The target is a SnoaL-like polyketide cyclase from Chitinophaga.

Target sequence, possibly one domain of the protein: MNKEIVKRFNEAFLEKGDLQAFDEIISPDFINHTAMPGISKGKDGILQLYRDVIQPALPDLRIEIYDMIAEGDTVVTRKAIIGTLHAPFMGMPGNGQQVIIPTIDIVKLKDGKYMEHWAERHIQQASI

Starting nanobody, numbered sequentially along the chain: EVQLVESGGGLVQAGGSLRLSCVASGIIFDFFLMAWYRQPPGNERDWVATIISSLLSSADSVKGRFTVSRDNAKNTLYLQMNSLEPEDTATYYCWDYDLDIWGQGTLVTVSS

Co-folded model of the target and the binder:
Amino acid sequence: MNKEIVKRFNEAFLEKGDLQAFDEIISPDFINHTAMPGISKGKDGILQLYRDVIQPALPDLRIEIYDMIAEGDTVVTRKAIIGTLHAPFMGMPGNGQQVIIPTIDIVKLKDGKYMEHWAERHIQQASI
Amino acid sequence: EVQLVESGGGLVQAGGSLRLSCVASGIIFDFFLMAWYRQPPGNERDWVATIISSLLSSADSVKGRFTVSRDNAKNTLYLQMNSLEPEDTATYYCWDYDLDIWGQGTLVTVSS
């Protein structure tokens, strides 16, 4: 069940921009512990980052999930963010090149909703 | 090598304005995330404002008074500081997120 919720967040929200999926999955009490400086750690911060930064840079964004490990309320996902860069993003100039951004994230859920999130990315290793 | 150099600091009366500049040298491409921090005398470095692409954000203590902007053609990040208060006295630093590099800082002193 928790793996299916995390899969839905990646597929419906991140890839397709489904705001209803976002609203159902992210708790109003959500905390993103690895929010970028100047981005709210709450639910509104993820939405702002997605709409104003991620989607303009990667309008064809896809997620490829390699591993998902669930224990208790915790899900760890090893994945890649894949797309064509249309704007500067995470140290890359946005010259229309294809990129692959390896990512590991950790989500803690409560009552089927995202409560806490951590992520690490290998930005300097992005494909070019 | 990319280097960041701040300028524009100085002594200003409370209620006054200053514009800080942070010029990036080296190979130019549009920066993704840059930020201003400040270190008040005897205190730790505090976040002031961030620019990510076109998204702007600032700390509550400076909201409405400070504005971050940049000029990509000049590789320059700006901090417009208005309605300055003595509590704004600090050394101001610019920082690039992806490169994790800092400038040398520029001192702003706000007198009563």
């Amino acid at each position: 069940m928790n793996k299916e919720i995390v899969k839905r967040f990646n597929e419906a929200f991140l890839e397709k921009g489904d705001l209803q999926a976002f609203d159902e999955i992210i708790s109003p009490d959500f905390i993103n512990h690895t929010a970028m400086p100047g981005i709210s750690k709450g639910k509104d911060g993820i939405l702002q980052l997605y709409r104003d930064v991620i989607q303009p840079a990667l309008p064809d964004l896809r997620i490829e999930i390699y591993d998902m490990i669930a224990e208790g309320d915790t899900v760890v996902t090893r994945k890649a963010i894949i797309g064509t860069l249309h704007a500067p993003f995470m140290g890359m100039p946005g010259n229309g090149q294809q990129v692959i951004i390896p990512t590991i994230d950790i989500v803690k859920l409560k009552d089927g909703k995202y409560m806490e999130h951590w992520a690490e990315r290998h930005i300097q290793q992005a494909s070019i | 090598e990319v280097q960041l150099v701040e300028s524009g600091g100085g002594l200003v009366q409370a209620g006054g304005s200053l514009r800080l500049s942070c010029v990036a040298s080296g190979i130019i491409f549009d920066f993704f995330l840059m930020a201003w921090y400040r270190q008040p005398p005897g205190n730790e470095r505090d976040w002031v404002a961030t620019i990510i692409s076109s998204l702007l954000s600032s700390a509550d203590s400076v909201k409405g008074r400070f504005t971050v902007s940049r000029d990509n053609a000049k590789n320059t990040l700006y901090l417009q500081m208005n309605s300055l208060e003595p509590e704004d006295t600090a050394t101001y630093y610019c920082w690039d997120y992806d490169l994790d590099i800092w400038g040398q800082g520029t001192l702003v002193t706000v007198s009563s």

All structures and outcomes here came from computational prediction, and none was measured in an experiment.

## Trial 1: CDR1 and CDR2

Swapping F32L and S53K into the starting design sharply decreased predicted affinity. The binder's F32 had rested against target M36, V53, F89 and M90, a hydrophobic patch suited to an aromatic ring, while its S53 only grazed the target. The variant could not be placed reliably, so lost ring packing and a poorly accommodated lysine both remained possible causes.

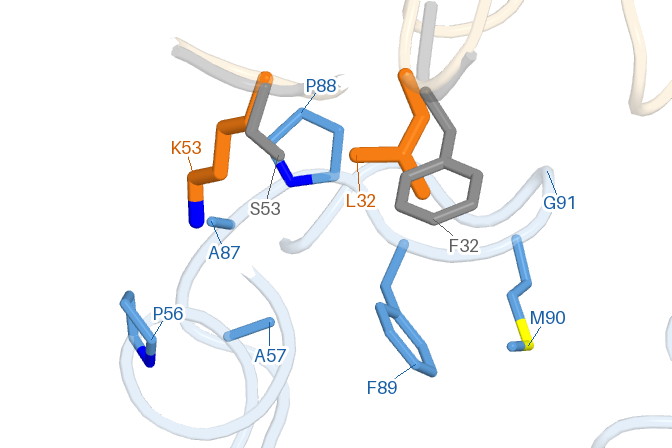
F32L and S53K are overlaid on the earlier pose near target P88, F89 and M90, with old side chains gray, new ones orange and target residues blue. These views use one predicted model apiece and draw its polar contacts as dashes; only those that persist from model to model count as bonds in the text.

## Trial 2: CDR1 and CDR3

With F32I and Y97V, the modelled interaction became far weaker. Binder Y97 had lain against target P37, a favorable pairing of aromatic ring and proline. Both swaps replaced broad rings with smaller branched side chains, plausibly shrinking the contact surface, but no dependable pose emerged to confirm this.

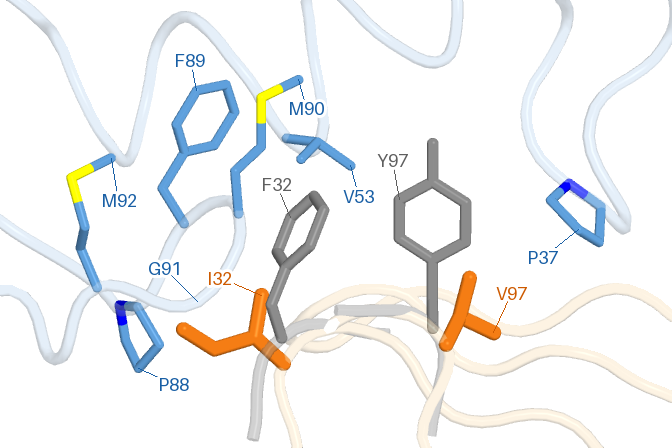
F32I and Y97V are overlaid on the earlier pose beside target P37, V53, F89 and M90.

## Trial 3: CDR1 and CDR2

The variant carrying F31V, S53E and L55W was predicted to bind much worse. Binder L55 had contacted target I39 and Q48, whereas binder F31 and S53 were peripheral. Tryptophan may have been too bulky, or glutamate unwelcome near acidic target D52; the uncertain structure settled neither possibility.

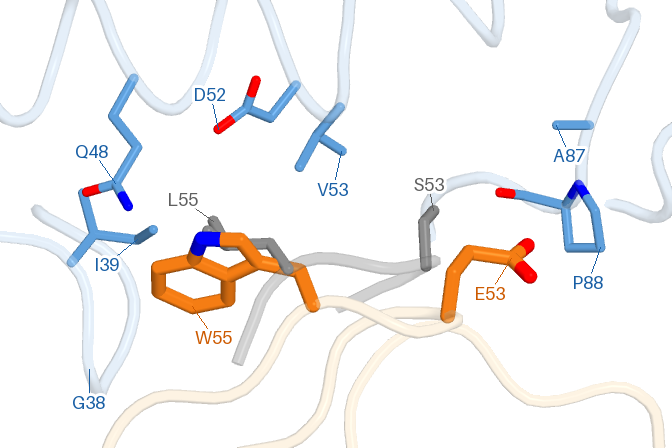
L55W and S53E are shown with target I39, Q48, D52 and V53.

## Trial 4: CDR2

Predicted affinity fell steeply with S53T and L55N. Asparagine put a polar amide where the binder's leucine had met hydrophobic target I39. That seemed a likelier cost than threonine's added methyl, although the swaps were not separated and the binding arrangement was unresolved.

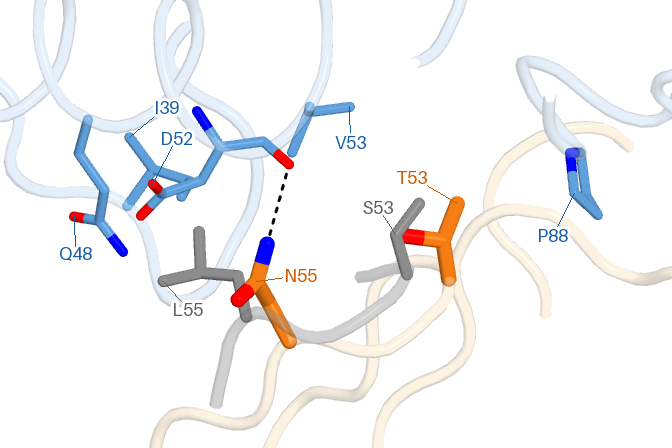
L55N and S53T appear near target I39, Q48, D52 and V53.

## Trial 5: CDR1 and CDR2

F32L, L33D and S57D together greatly weakened the modelled interaction. Binder L33 had touched target M36, and binder S57 had sat against target G38, hydrogen bonding to its backbone. Burying carboxylates at either spot could be costly, and the ring at binder position 32 was gone too. No trustworthy pose distinguished these explanations.

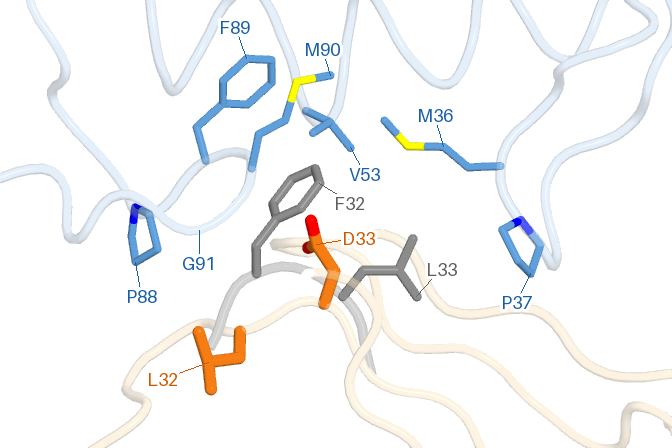
F32L and L33D are overlaid on the earlier pose near target M36, P37, V53 and F89.

## Trial 6: CDR3

D98L left predicted affinity essentially unchanged. The binder's aspartate had contacted target M90 and G91 and hydrogen bonded to the G91 backbone. Leucine kept only M90, and binder D30 lost touch with target P88. A better hydrophobic match to methionine may have offset these losses. The starting design remained the incumbent, the best so far.

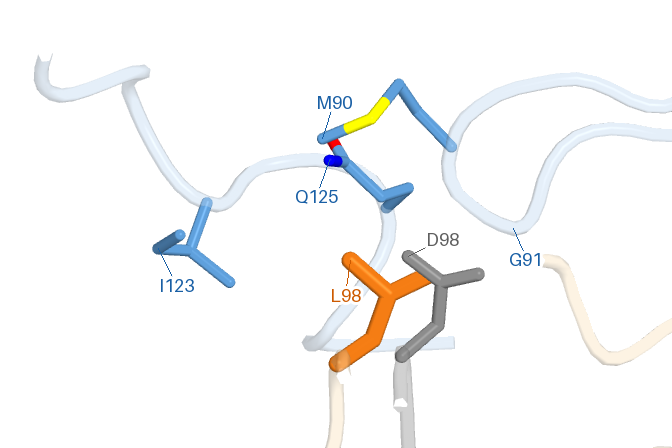
D98L is shown beside target M90 and G91.

## Trial 7: CDR1 and CDR2

Combining D30V, F32W and L55I increased predicted affinity, and this variant became the incumbent. Binder W32 retained phenylalanine's partners, reached target P88 and hydrogen bonded to its backbone, as an indole NH can and a phenyl ring cannot. Binder V30 moved from target P88 to G91 and P93, giving that loop a nonpolar neighbor.

Binder I55 kept target I39 and Q48 and added D52 and V53, though binder I52 lost target I39. Each swap offered a plausible benefit, but none was tested alone.

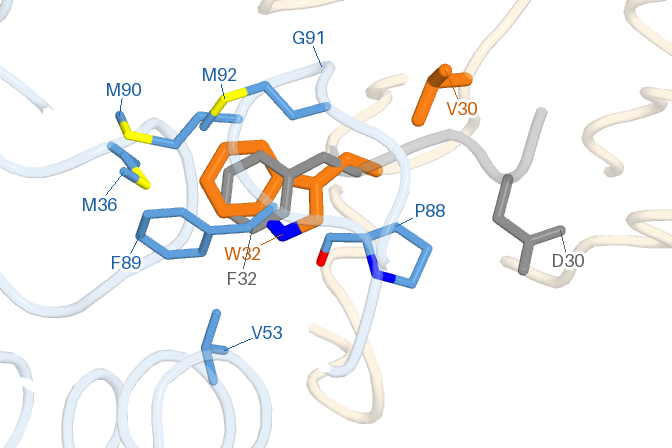
F32W and D30V are shown with target M36, V53 and the loop from P88 to M92.

## Trial 8: CDR2

S53A, S54E and S57G produced a design predicted to bind worse than the incumbent. Binder A53, like serine, only brushed target D52 and V53, while binder E54 made no lasting contact, perhaps repelled by target D52. Glycine at binder position 57 lost the hydrogen bond and most of the contact with target G38, a plausible cost. Binder Y97 also came away from target P37.

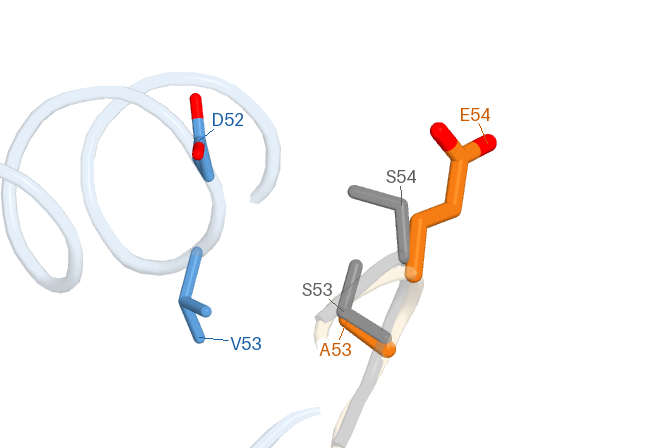
S53A and S54E appear beside target D52 and V53.

## Trial 9: CDR1 and CDR2

The modelled interaction was much weaker after V30P, W32F and S58Y. Reverting to phenylalanine removed the binder's packing and hydrogen bond from position 32 to target P88. Binder P30 touched P88 but gave up target G91 and P93, and binder position 58 stayed out of contact. This suggested that the earlier CDR1 swaps mattered, without showing which mattered more.

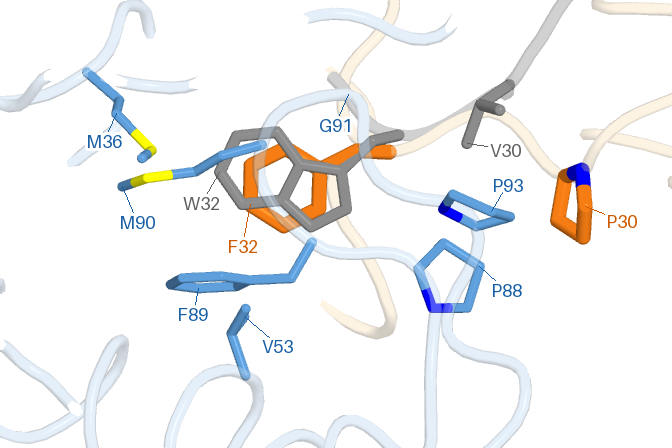
W32F and V30P are shown with target M36, V53, P88, G91 and P93.

## Trial 10: CDR2

On its own, S53A raised predicted affinity and joined the incumbent. Where the binder's serine had skimmed target D52 and V53, alanine settled against V53. A methyl group probably suited that valine better than a hydroxyl did. The loss in trial 8 therefore pointed toward S54E, S57G or their combination.

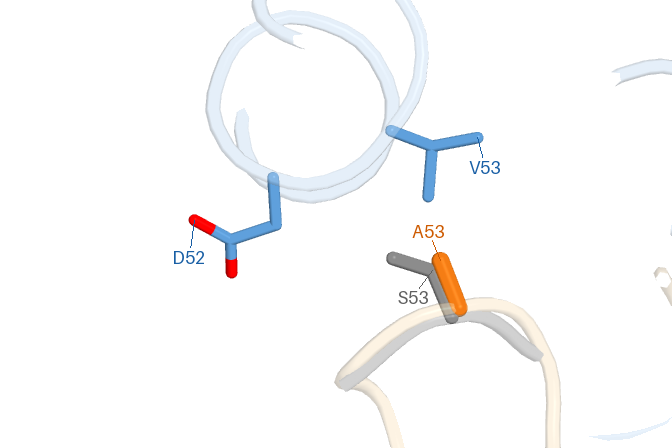
S53A is shown next to target D52 and V53.

## Trial 11: CDR1 and CDR3

With I28E and D98V, the nanobody was predicted to bind better, and both swaps were carried forward. Binder position 28 had no steady contact before or after. Binder V98 lost aspartate's hydrogen bond but stayed against both target M90 and G91, unlike the earlier leucine.

A compact nonpolar group may fit this loop well, though I28E could have contributed indirectly. The gain came despite looser packing of binder W32 on target P88 and binder A53 on target V53.

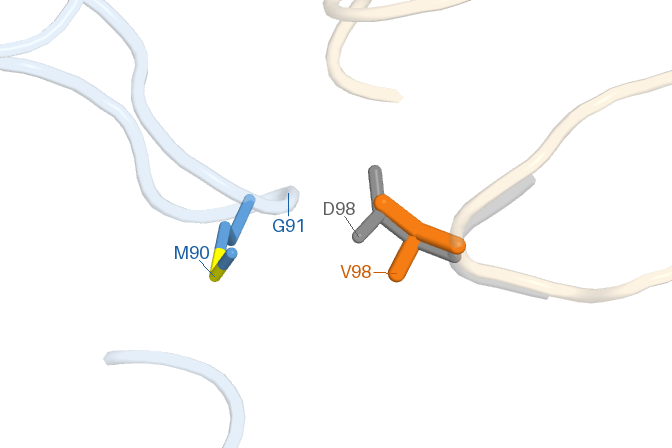
D98V appears alongside target M90 and G91.

## Trial 12: CDR2

Predicted affinity decreased with A53P and S54T. Binder T54 gained a hydrogen bond to the backbone of target D52, which serine had only grazed, but binder P53 lost alanine's light contact with target D52 and V53. Proline's restricted backbone may have disturbed CDR2; a new hydrogen bond did not guarantee a net gain.

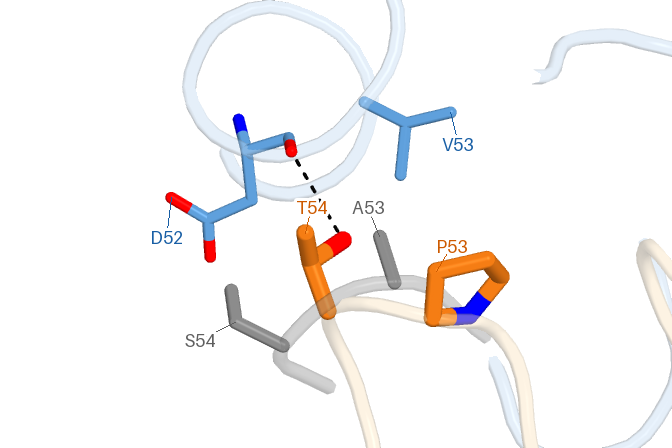
S54T and A53P are shown near target D52 and V53.

## Trial 13: CDR3

The single swap Y97W made the modelled interaction far weaker. In the incumbent, binder Y97 lay against target M36 and P37. Tryptophan kept only M36, and the nanobody shifted on the target, suggesting that the larger ring did not fit tyrosine's space.

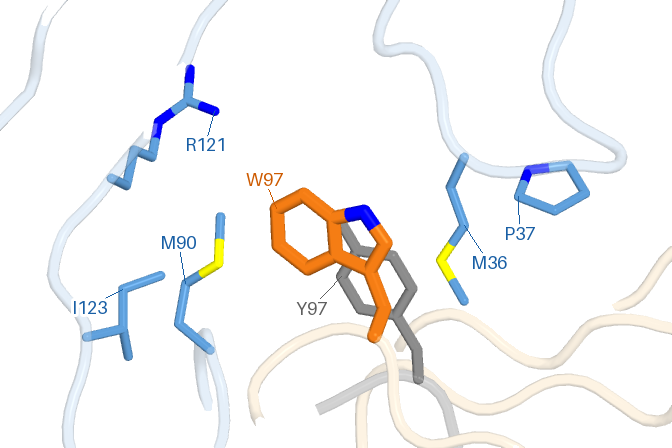
Y97W is shown with target M36, P37 and M90.

## Trial 14: CDR1 and CDR3

E28Q, F31L and V98I lowered predicted affinity. Binder position 28 stayed clear of the target, and binder L31 lost phenylalanine's faint contact with target P88, although binder V30 now reached that proline. Binder I98 held target M90 but not G91. Leucine had done the same without a penalty relative to aspartate, so valine may simply fit best, but the other swaps prevented a firm conclusion.

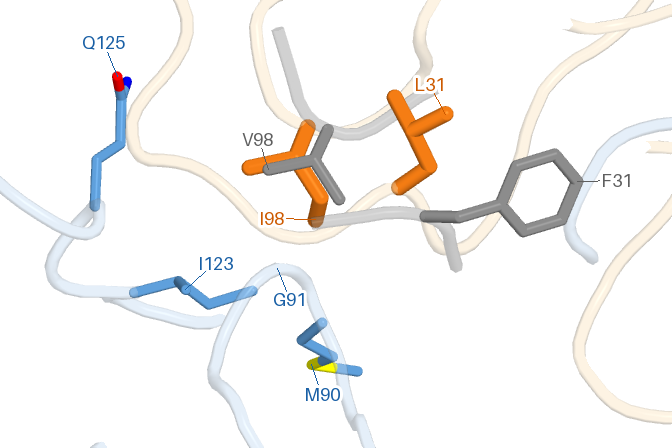
V98I and F31L are shown with target M90 and G91.

## Trial 15: CDR1

L33I alone was predicted to bind far worse. Both isomers touched target M36, so the explanation appeared to lie in their surroundings. Binder I52 traded target V53 for M36, binder Y97 lost target P37, and binder V98 lost target G91. Binder W32 regained packing and a hydrogen bond with target P88, to no net benefit. Branching closer to the backbone may have unsettled the neighboring loops.

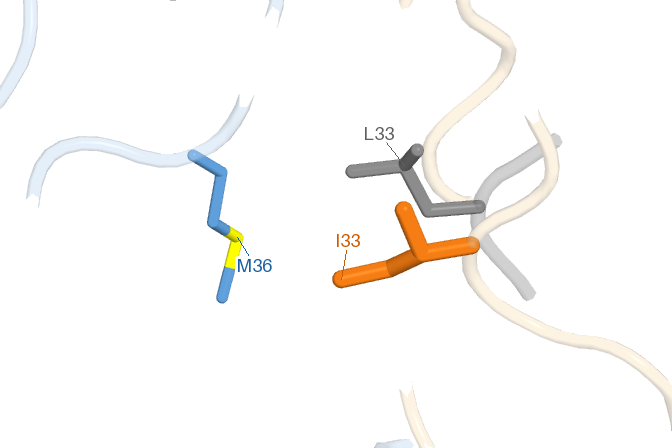
L33I appears beside target M36.

## Trial 16: CDR1, CDR2 and CDR3

A large drop in predicted affinity followed F31A, S54I and Y97D. Binder A31 still grazed target P88, and binder I54 gained packing on target D52, but binder D97 abandoned target M36 and P37. Binder W32 exchanged target M36 for P88, and binder I52 exchanged target V53 for M36. Losing the tyrosine was the likeliest cause, consistent with the other swaps there.

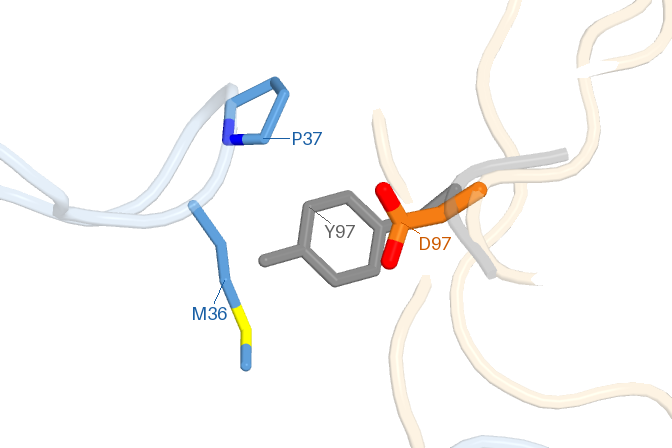
Y97D is shown with target M36 and P37.

## The resulting design

The best design overall came from trial 11 and carried I28E, D30V, F32W, S53A, L55I and D98V. Its interface was modelled with confidence, and it was predicted to bind far better than the start.

Final sequence: EVQLVESGGGLVQAGGSLRLSCVASGIEFVFWLMAWYRQPPGNERDWVATIIASILSSADSVKGRFTVSRDNAKNTLYLQMNSLEPEDTATYYCWDYVLDIWGQGTLVTVSS

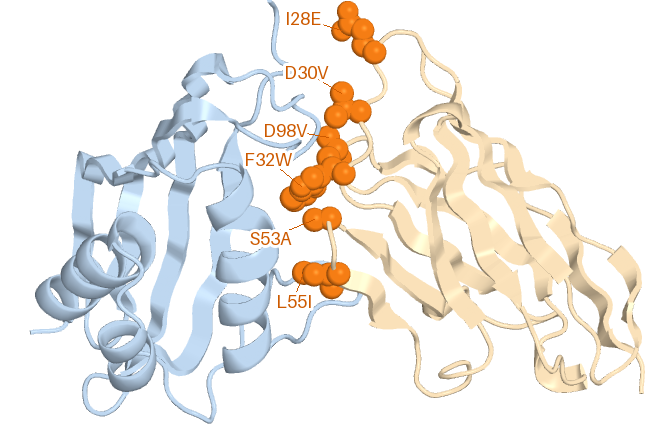
The final complex shows the target in pale blue and the binder in pale orange, with side chains that differ from the start as orange spheres.

## What this target wants

The predictions favored closely fitted, mostly nonpolar side chains. At the center, binder W32 covered target M36, V53, F89 and M90, with binder L33 on target M36 and binder Y97 on target M36 and P37. Compact valines at binder positions 30 and 98 met the target loop bearing M90, G91 and P93. In CDR2, the predictions favored alanine at 53, with binder I55 against target I39, Q48 and D52.

Binder T50 and S57 supplied small hydroxyl groups, with hydrogen bonds to the backbone of target P37 and G38, respectively. Binder W47, I52 and W95 completed the packing, though they, like T50, were never varied.

The clearest swaps to avoid were L33I and Y97W, each heavily penalized alone despite its similar chemistry. Evidence from combined swaps also argued against shrinking binder positions 32 or 97, replacing S57, putting proline at 30 or 53, placing asparagine or tryptophan at 55, and adding charge at 33, 53 or 54.